A nanobody against a bacterial ArsR-family transcriptional regulator

The starting design was a 112-residue nanobody, set against the strands of an ArsR-family regulator and the loops and helices beside them. All structures here were computed, and every outcome reflects a predicted interface rather than a measured affinity.

Target: MEFDSAISAFSALSQETRLQALRLLVKKGPGGLSAGALAEALGVSAPTMSFHLKELANAGLVLSRKTGRSVIYAADYAGVRALVDFLLADCCQGDPRLCGPYVIKEKQETAV

Starting nanobody: EVQLVESGGGLVQAGGSLRLSCVASGISIEDLFLAWYRQPPGNERDWVATIYLDLTDYADSVKGRFTVSRDNAKNTLYLQMNSLEPEDTATYYCWDMRRNIWGQGTLVTVSS

Predicted complex (target, then binder):
Amino acid sequence: MEFDSAISAFSALSQETRLQALRLLVKKGPGGLSAGALAEALGVSAPTMSFHLKELANAGLVLSRKTGRSVIYAADYAGVRALVDFLLADCCQGDPRLCGPYVIKEKQETAV
Amino acid sequence: EVQLVESGGGLVQAGGSLRLSCVASGISIEDLFLAWYRQPPGNERDWVATIYLDLTDYADSVKGRFTVSRDNAKNTLYLQMNSLEPEDTATYYCWDMRRNIWGQGTLVTVSS
């Protein structure tokens, strides 16, 4: 991941609604959720949620697909993983206790 | 450079089965966020299924009849279609959601 891409991703996550939306989408799995379902869950208007989802998509953190006349958003798991890997690049200096479970695959063995 | 090629379409009687293939080249299929779409004659593309790693999701209209699977050794995504109905008649596409790359499609015709 390039440094400018990481800055864009962190900027997109530096807002409460966008961070909450990404966490819900990560938990939901590849099936994703509509902008309306996210708006309802987070207590914001549908247009506000759609704006936030576009910001997340532009930052490489969510993907969208059409199903009928609905747009479904899912976490871009490869993009999210790349951001975490960017932060932890060259981490530990050979001591995994500094980086915790992100260096040890026990908690994320099939999702990564 | 990256290409997706569908195959396995054809004419089948209602109640029959087909297995579609999507072969990837220029990229490993293992970590791809992939979807199957279909376009009935004279209609828009409609979502069928998604797969990421071993996590799958299906449109309600095909749930229980269609199964997505992946063979990493052959770099191939499969769509097993059982209990086919005339309304399943469409051109079927595979799609790399992250890269926005589509295959050329394979035609499935289900006769009554």
């Amino acid at each position: 991941m390039e440094f400018d891409s990481a800055i864009s991703a962190f900027s997109a996550l530096s807002q409460e609604t966008r961070l909450q939306a990404l966490r819900l989408l990560v938990k939901k799995g590849p099936g994703g959720l509509s902008a309306g379902a996210l708006a309802e869950a987070l207590g914001v208007s549908a247009p506000t949620m759609s704006f936030h989802l576009k910001e997340l998509a532009n930052a490489g953190l969510v993907l969208s697909r059409k199903t009928g006349r609905s747009v479904i958003y899912a976490a871009d798991y490869a993009g999210v993983r790349a951001l975490v890997d960017f932060l932890l690049a060259d981490c530990c200096q050979g001591d995994p206790r500094l980086c915790g479970p992100y260096v040890i695959k026990e908690k994320q063995e099939t999702a990564v | 450079e990256v290409q997706l090629v569908e195959s396995g379409g054809g004419l089948v009687q209602a109640g029959g089965s087909l297995r579609l293939s999507c072969v990837a080249s220029g990229i490993s299929i293992e970590d791809l966020f992939l979807a199957w779409y279909r376009q009935p004659p004279g209609n828009e593309r409609d979502w069928v299924a998604t797969i990421y790693l071993d996590l799958t999701d299906y449109a309600d209209s095909v749930k229980g009849r269609f199964t997505v699977s992946r063979d990493n050794a052959k770099n191939t995504l499969y769509l097993q279609m059982n209990s086919l109905e005339p309304e399943d008649t469409a051109t079927y596409y595979c799609w790399d959601m992250r890269r926005n790359i589509w295959g050329q499609g394979t035609l499935v015709t289900v006769s009554s």

Numbering runs sequentially along each chain, with no antibody scheme. The nanobody's Phe33, in CDR1, rested on the target's Pro30, Leu63, Ala74 and Tyr77. From CDR2, Tyr52, Leu55 and Asp57 gathered around the target's Pro30–Gly31 loop. Framework residues Tyr37 and Trp47 met the strand bearing Arg65, while Trp95, Met97 and Arg98 of CDR3 covered the target's Leu63, Arg65 and Asp76. Each variant was built on the incumbent, the best design so far, and compared with it.

1. Mutating tryptophan 95 to phenylalanine in CDR3 was predicted to impair binding severely. Trp95 had lain against the target's Arg65, and phenylalanine offers an arginine less aromatic surface. The variant had no reliable pose, however, so the cause remained uncertain. The starting design stayed the incumbent.

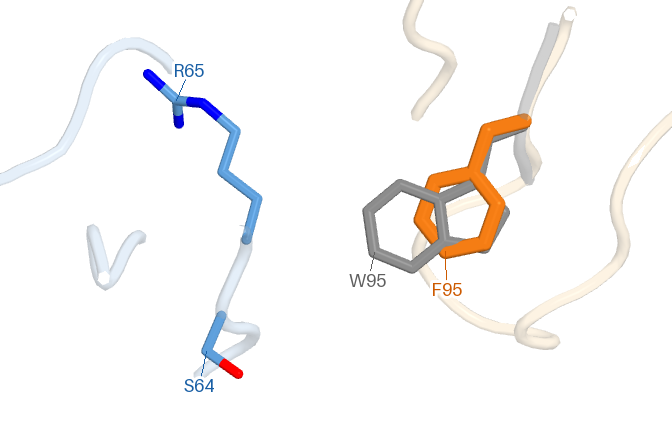
Tryptophan 95 (old side chain, gray) to phenylalanine (new, orange), overlaid on the earlier pose near the target's Ser64 and Arg65 (blue). Each close-up shows one of several predicted models, with close polar atoms joined by dashes; the text follows the consensus of the predictions, so the two can differ.

2. With leucine 53 to tryptophan in CDR2 and arginine 98 to tyrosine in CDR3, the variant ranked far lower and could not be placed with confidence. Leu53 had made no lasting contact, whereas Arg98 had touched the target's Leu63 and Ala78 and formed a salt bridge with Asp76. Tyrosine cannot supply that charge, a plausible cost, though the bulkier Trp53 may have contributed.

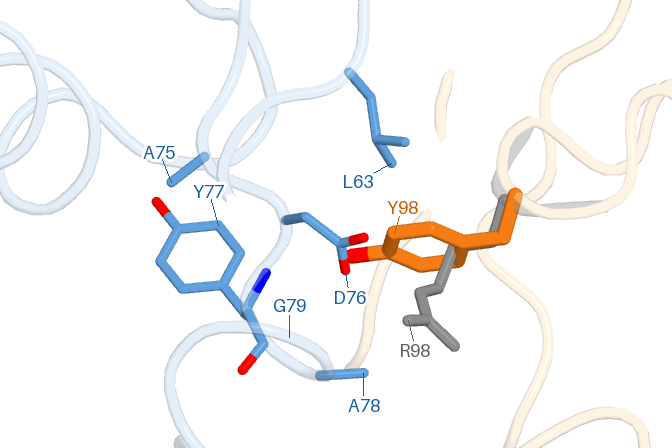
Arginine 98 to tyrosine, overlaid on the earlier pose beside the target's Leu63, Asp76 and Ala78.

3. Threonine 50 to arginine in CDR2, paired with arginine 98 to valine, was predicted to bind far more weakly. No dependable pose emerged. Thr50 had only grazed the target's Pro30 and Arg65, so an arginine there could have brought crowding and like charge. Valine also gave up the salt bridge to Asp76, and either mutation could have been responsible.

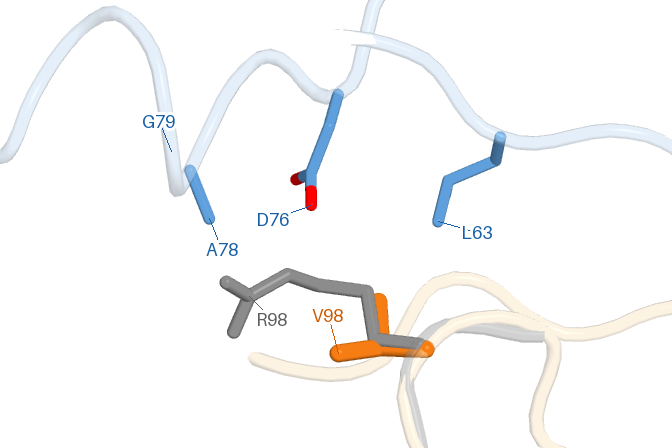
Arginine 98 to valine, overlaid on the earlier pose with the target's Leu63, Asp76 and Ala78.

4. Changing aspartate 57 to valine in CDR2 ranked far lower, leaving the binding mode unresolved. Asp57 had sat against the target's Gly31. Glycine leaves its backbone exposed to polar partners, and a branched hydrocarbon may have suited that surface poorly.

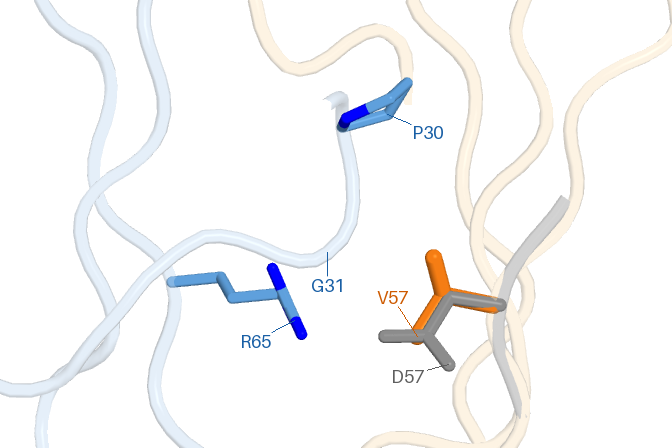
Aspartate 57 to valine, overlaid on the earlier pose near the target's Pro30, Gly31 and Arg65.

5. Threonine 56 to alanine in CDR2 and asparagine 100 to lysine in CDR3 were together predicted to improve binding. Neither position held a steady contact before or after. The nanobody's Arg98 stopped packing against the target's Asp76 and Ala78 but kept its salt bridge. These contacts did not explain the gain, and neither mutation could be credited alone. Both passed into the new incumbent.

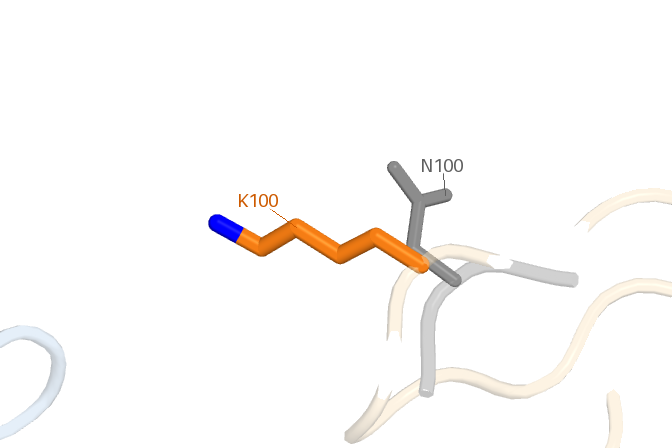
Asparagine 100 to lysine, with no target residue close enough to draw.

6. The variant combining aspartate 57 to tryptophan with methionine 97 to glutamine ranked far below the incumbent. It had no trustworthy pose. A large ring replaced the small acid beside the target's Gly31, and a polar amide replaced the CDR3 methionine that had covered Leu63 and Arg65. Crowding, lost hydrophobic contact or both could have accounted for the result.

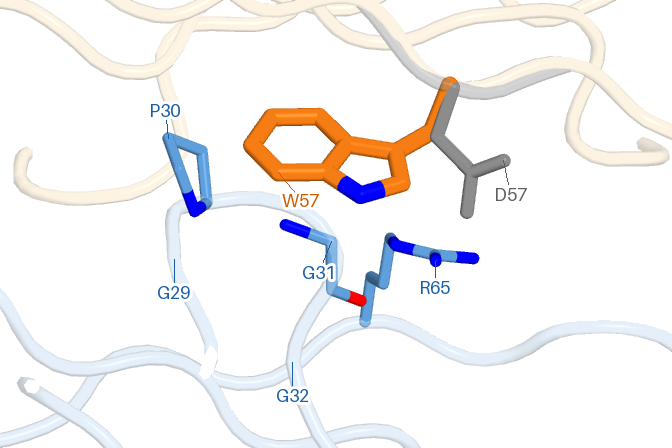
Aspartate 57 to tryptophan, overlaid on the earlier pose at the target's Gly29–Gly32 loop and Arg65.

7. Tyrosine 52 to arginine in CDR2 was predicted to weaken binding greatly. Tyr52 had leaned on the target's Tyr77, and the variant found no convincing placement. A flexible, charged chain was probably a poor substitute for that ring.

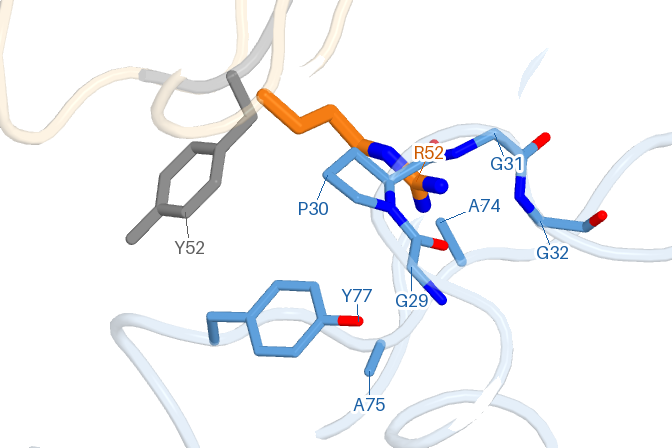
Tyrosine 52 to arginine, overlaid on the earlier pose with the target's Pro30, Ala74 and Tyr77.

8. For phenylalanine 33 to arginine in CDR1, the prediction was much weaker binding, with no settled pose. Phe33 had nestled among the target's Pro30, Leu63 and Tyr77. Burying a charge in this largely nonpolar patch would likely have been costly.

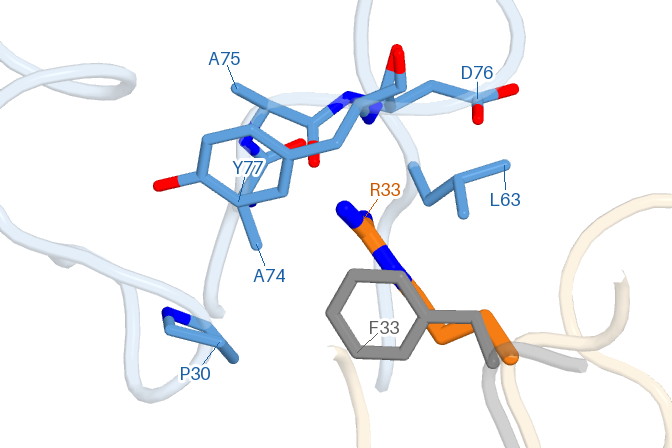
Phenylalanine 33 to arginine, overlaid on the earlier pose among the target's Pro30, Leu63, Ala74 and Tyr77.

9. Phenylalanine 33 to proline ranked far lower, and its docking was also uncertain. Proline is uncharged, but it is too short to span the same patch and it constrains the backbone. Avoiding charge was apparently not enough here.

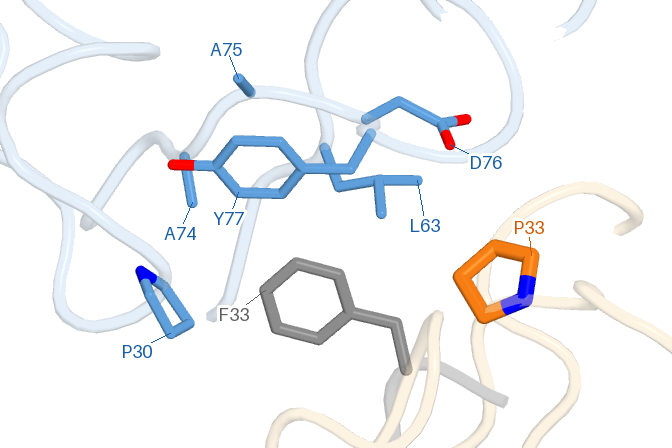
Phenylalanine 33 to proline, shown with the target's Pro30, Leu63, Ala74 and Tyr77.

10. The tyrosine 52 to histidine variant was predicted to bind more weakly. His52 kept the contact with the target's Tyr77 and added a hydrogen bond to its backbone. Elsewhere, the nanobody's Leu55 reached Tyr77 and its Asp57 reached Pro30. The added contacts did not explain the decline, though the smaller, more polar ring may have fitted less well. The incumbent stood.

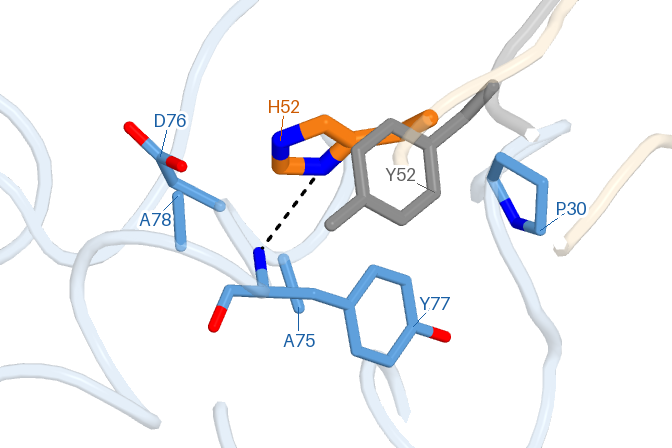
Tyrosine 52 to histidine, beside the target's Pro30, Tyr77 and Ala78.

11. Leucine 55 to proline in CDR2 ranked far lower and yielded no credible complex. Leu55 had made hydrophobic contact with the target's Pro30. Proline could have shortened that reach or distorted the CDR2 turn that also positioned Tyr52 and Asp57.

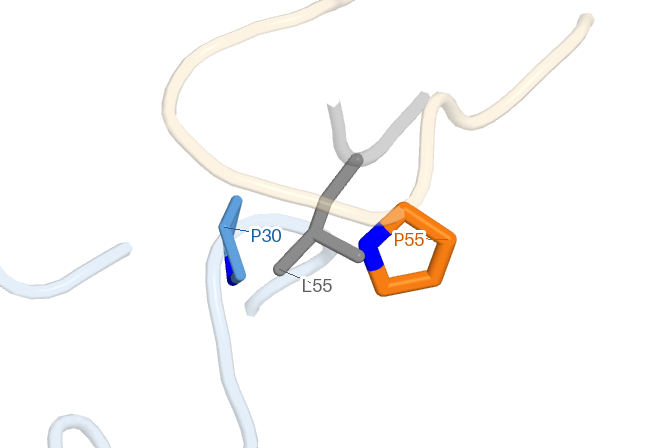
Leucine 55 to proline, overlaid on the earlier pose next to the target's Pro30.

12. Isoleucine 29 to valine in CDR1 was predicted to bind more tightly. Neither side chain engaged the target consistently, so the contacts offered no explanation. Removing one carbon may have subtly changed how the loop sat. Val29 joined Ala56 and Lys100 in the incumbent.

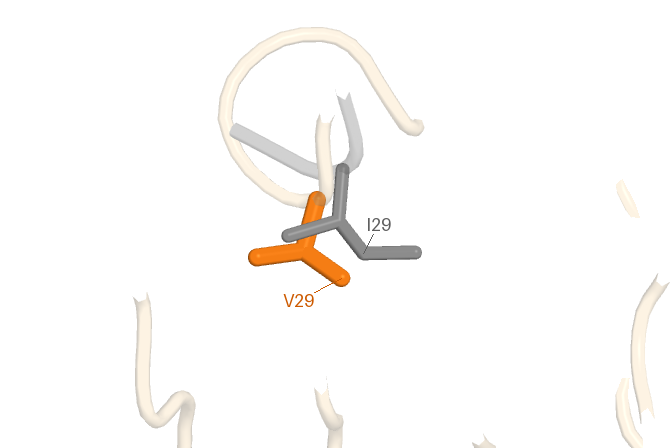
Isoleucine 29 to valine, with no target residue within drawing range.

13. Together, tyrosine 52 to leucine and leucine 55 to phenylalanine were predicted to impair binding sharply, and the pose became unreliable. The pair removed the ring against the target's Tyr77 and added one where Leu55 had met Pro30. Both new residues were hydrophobic, suggesting that shape mattered, but their effects could not be separated.

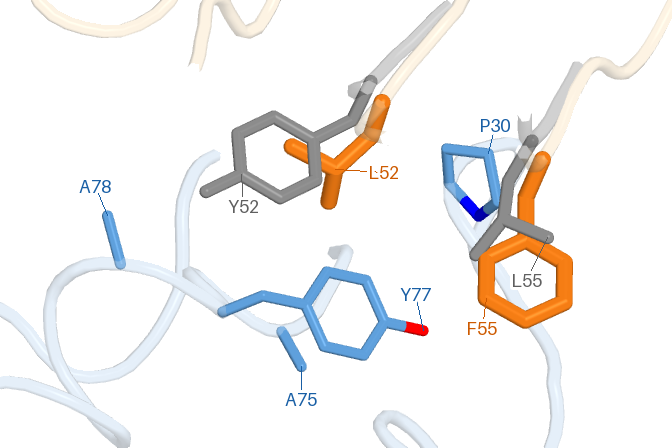
Tyrosine 52 to leucine and leucine 55 to phenylalanine, overlaid on the earlier pose by the target's Pro30 and Tyr77.

14. Glutamate 30 to arginine in CDR1 ranked lower. This nanobody position had no persistent target contact with either charge. The nanobody's Thr50 gained a hydrogen bond to the target's Arg65, which did not account for the loss. Glu30 was retained.

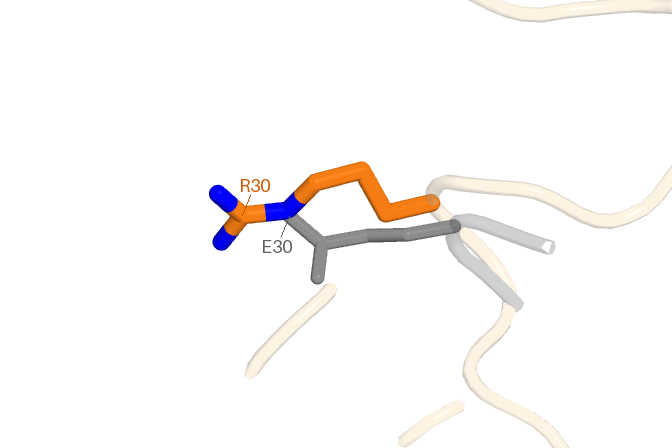
Glutamate 30 to arginine, with no target residue near enough to show.

15. Tryptophan 95 to phenylalanine, now made alongside Val29, Ala56 and Lys100, was predicted to improve binding. Phe95 lost the tryptophan's contact with the target's Arg65, while the nanobody's Trp47 gained contact with Gly31 and its Asp57 with Pro30. The smaller ring may have let this design settle closer to the target's loop. The same mutation had ranked far lower in the starting design, so its effect depended on the surrounding sequence. This variant became the incumbent.

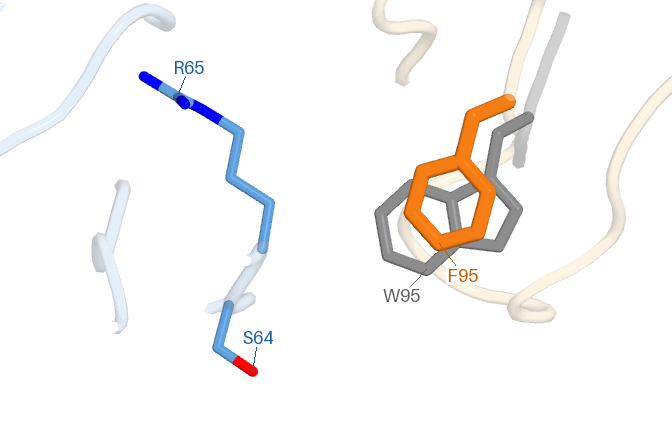
Tryptophan 95 to phenylalanine, near the target's Ser64 and Arg65.

16. Leucine 53 to arginine with alanine 56 to aspartate, both in CDR2, ranked far lower. Leu53 had stayed clear of steady contact, but Arg53 came close to the target's Arg81, suggesting charge repulsion. Asp56 only brushed Pro30, as Ala56 had. Repulsion was the more visible explanation, although the aspartate's share was unknown.

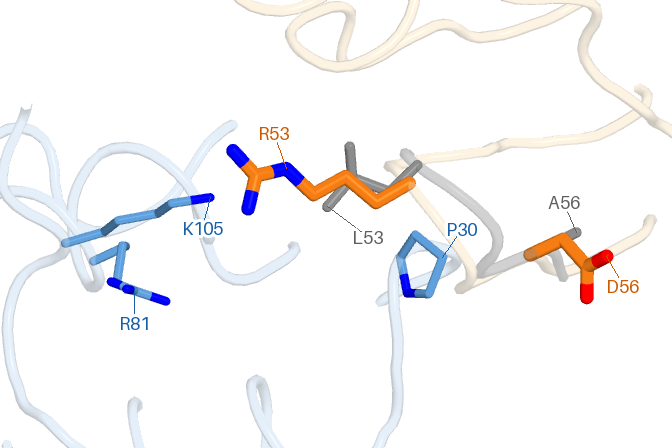
Leucine 53 to arginine and alanine 56 to aspartate, with the target's Pro30, Arg81 and Lys105.

17. Weaker binding was predicted for tyrosine 52 to phenylalanine combined with leucine 55 to isoleucine. Phe52 still met the target's Tyr77 and added Ala78, while Ile55 kept Pro30 but lost Tyr77. The nanobody's Asp57 also lost its contact with Pro30 and a salt bridge that the incumbent made to the target's Lys28. These conservative mutations may have shifted CDR2 as a whole, and neither was kept.

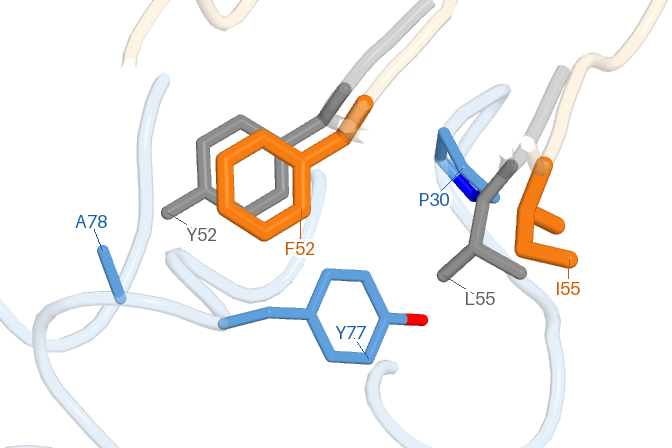
Tyrosine 52 to phenylalanine and leucine 55 to isoleucine, beside the target's Pro30, Tyr77 and Ala78.

18. Phenylalanine 33 to tryptophan ranked far lower, without a well-defined pose. Phe33 had fitted among the target's Pro30, Leu63, Ala74 and Tyr77. Tryptophan preserved aromatic character but was probably too large for that space.

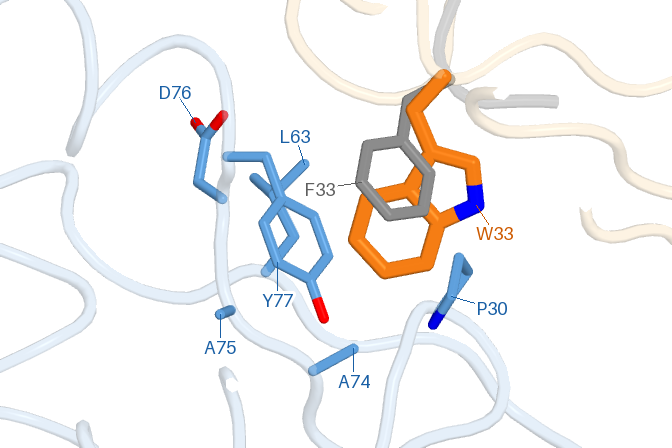
Phenylalanine 33 to tryptophan, among the target's Pro30, Leu63, Ala74 and Tyr77.

The best design was variant 15, carrying isoleucine 29 to valine, threonine 56 to alanine, tryptophan 95 to phenylalanine and asparagine 100 to lysine. It ranked far higher than the start, and its interface was predicted with confidence.

Final nanobody: EVQLVESGGGLVQAGGSLRLSCVASGISVEDLFLAWYRQPPGNERDWVATIYLDLADYADSVKGRFTVSRDNAKNTLYLQMNSLEPEDTATYYCFDMRRKIWGQGTLVTVSS

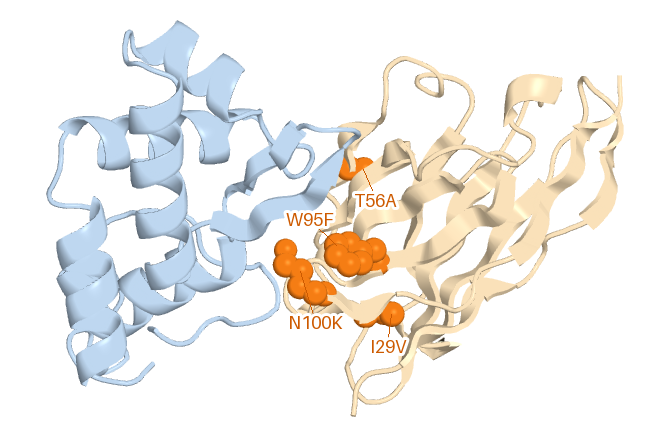
The final complex, with the target pale blue, the nanobody pale orange and the side chains that differ from the start as orange spheres.

The predictions favored a closely fitted hydrophobic center over the target's Pro30, Leu63, Ala74 and Tyr77. At nanobody position 33, phenylalanine outranked charged, shorter and larger alternatives. Tyr52 against Tyr77, and Leu55 across Pro30 and Tyr77, ranked above every replacement tried. Met97 covered the target's Leu63 and Arg65, and Trp47 met Gly31 and Arg65.

Around that center, the favored design had matched polar partners. Its small, acidic Asp57 paired with the target's Lys28 and hydrogen-bonded to the Gly31 backbone, and its basic Arg98 paired with Asp76. The nanobody's Tyr37 and Lys100 hydrogen-bonded to the backbone of the target's Lys66 and Ser64, respectively. Positions 37 and 47 were never mutated, and 97, 98 and 100 changed only in pairs, so their individual importance was less certain.

The predictions argued against reshaping positions 33, 52 and 55, placing hydrophobic residues at 57, and probably bringing positive charge near the target's Arg81. The gains came from positions with little direct contact, or from a smaller ring at 95, which was favored only once the other retained mutations were in place.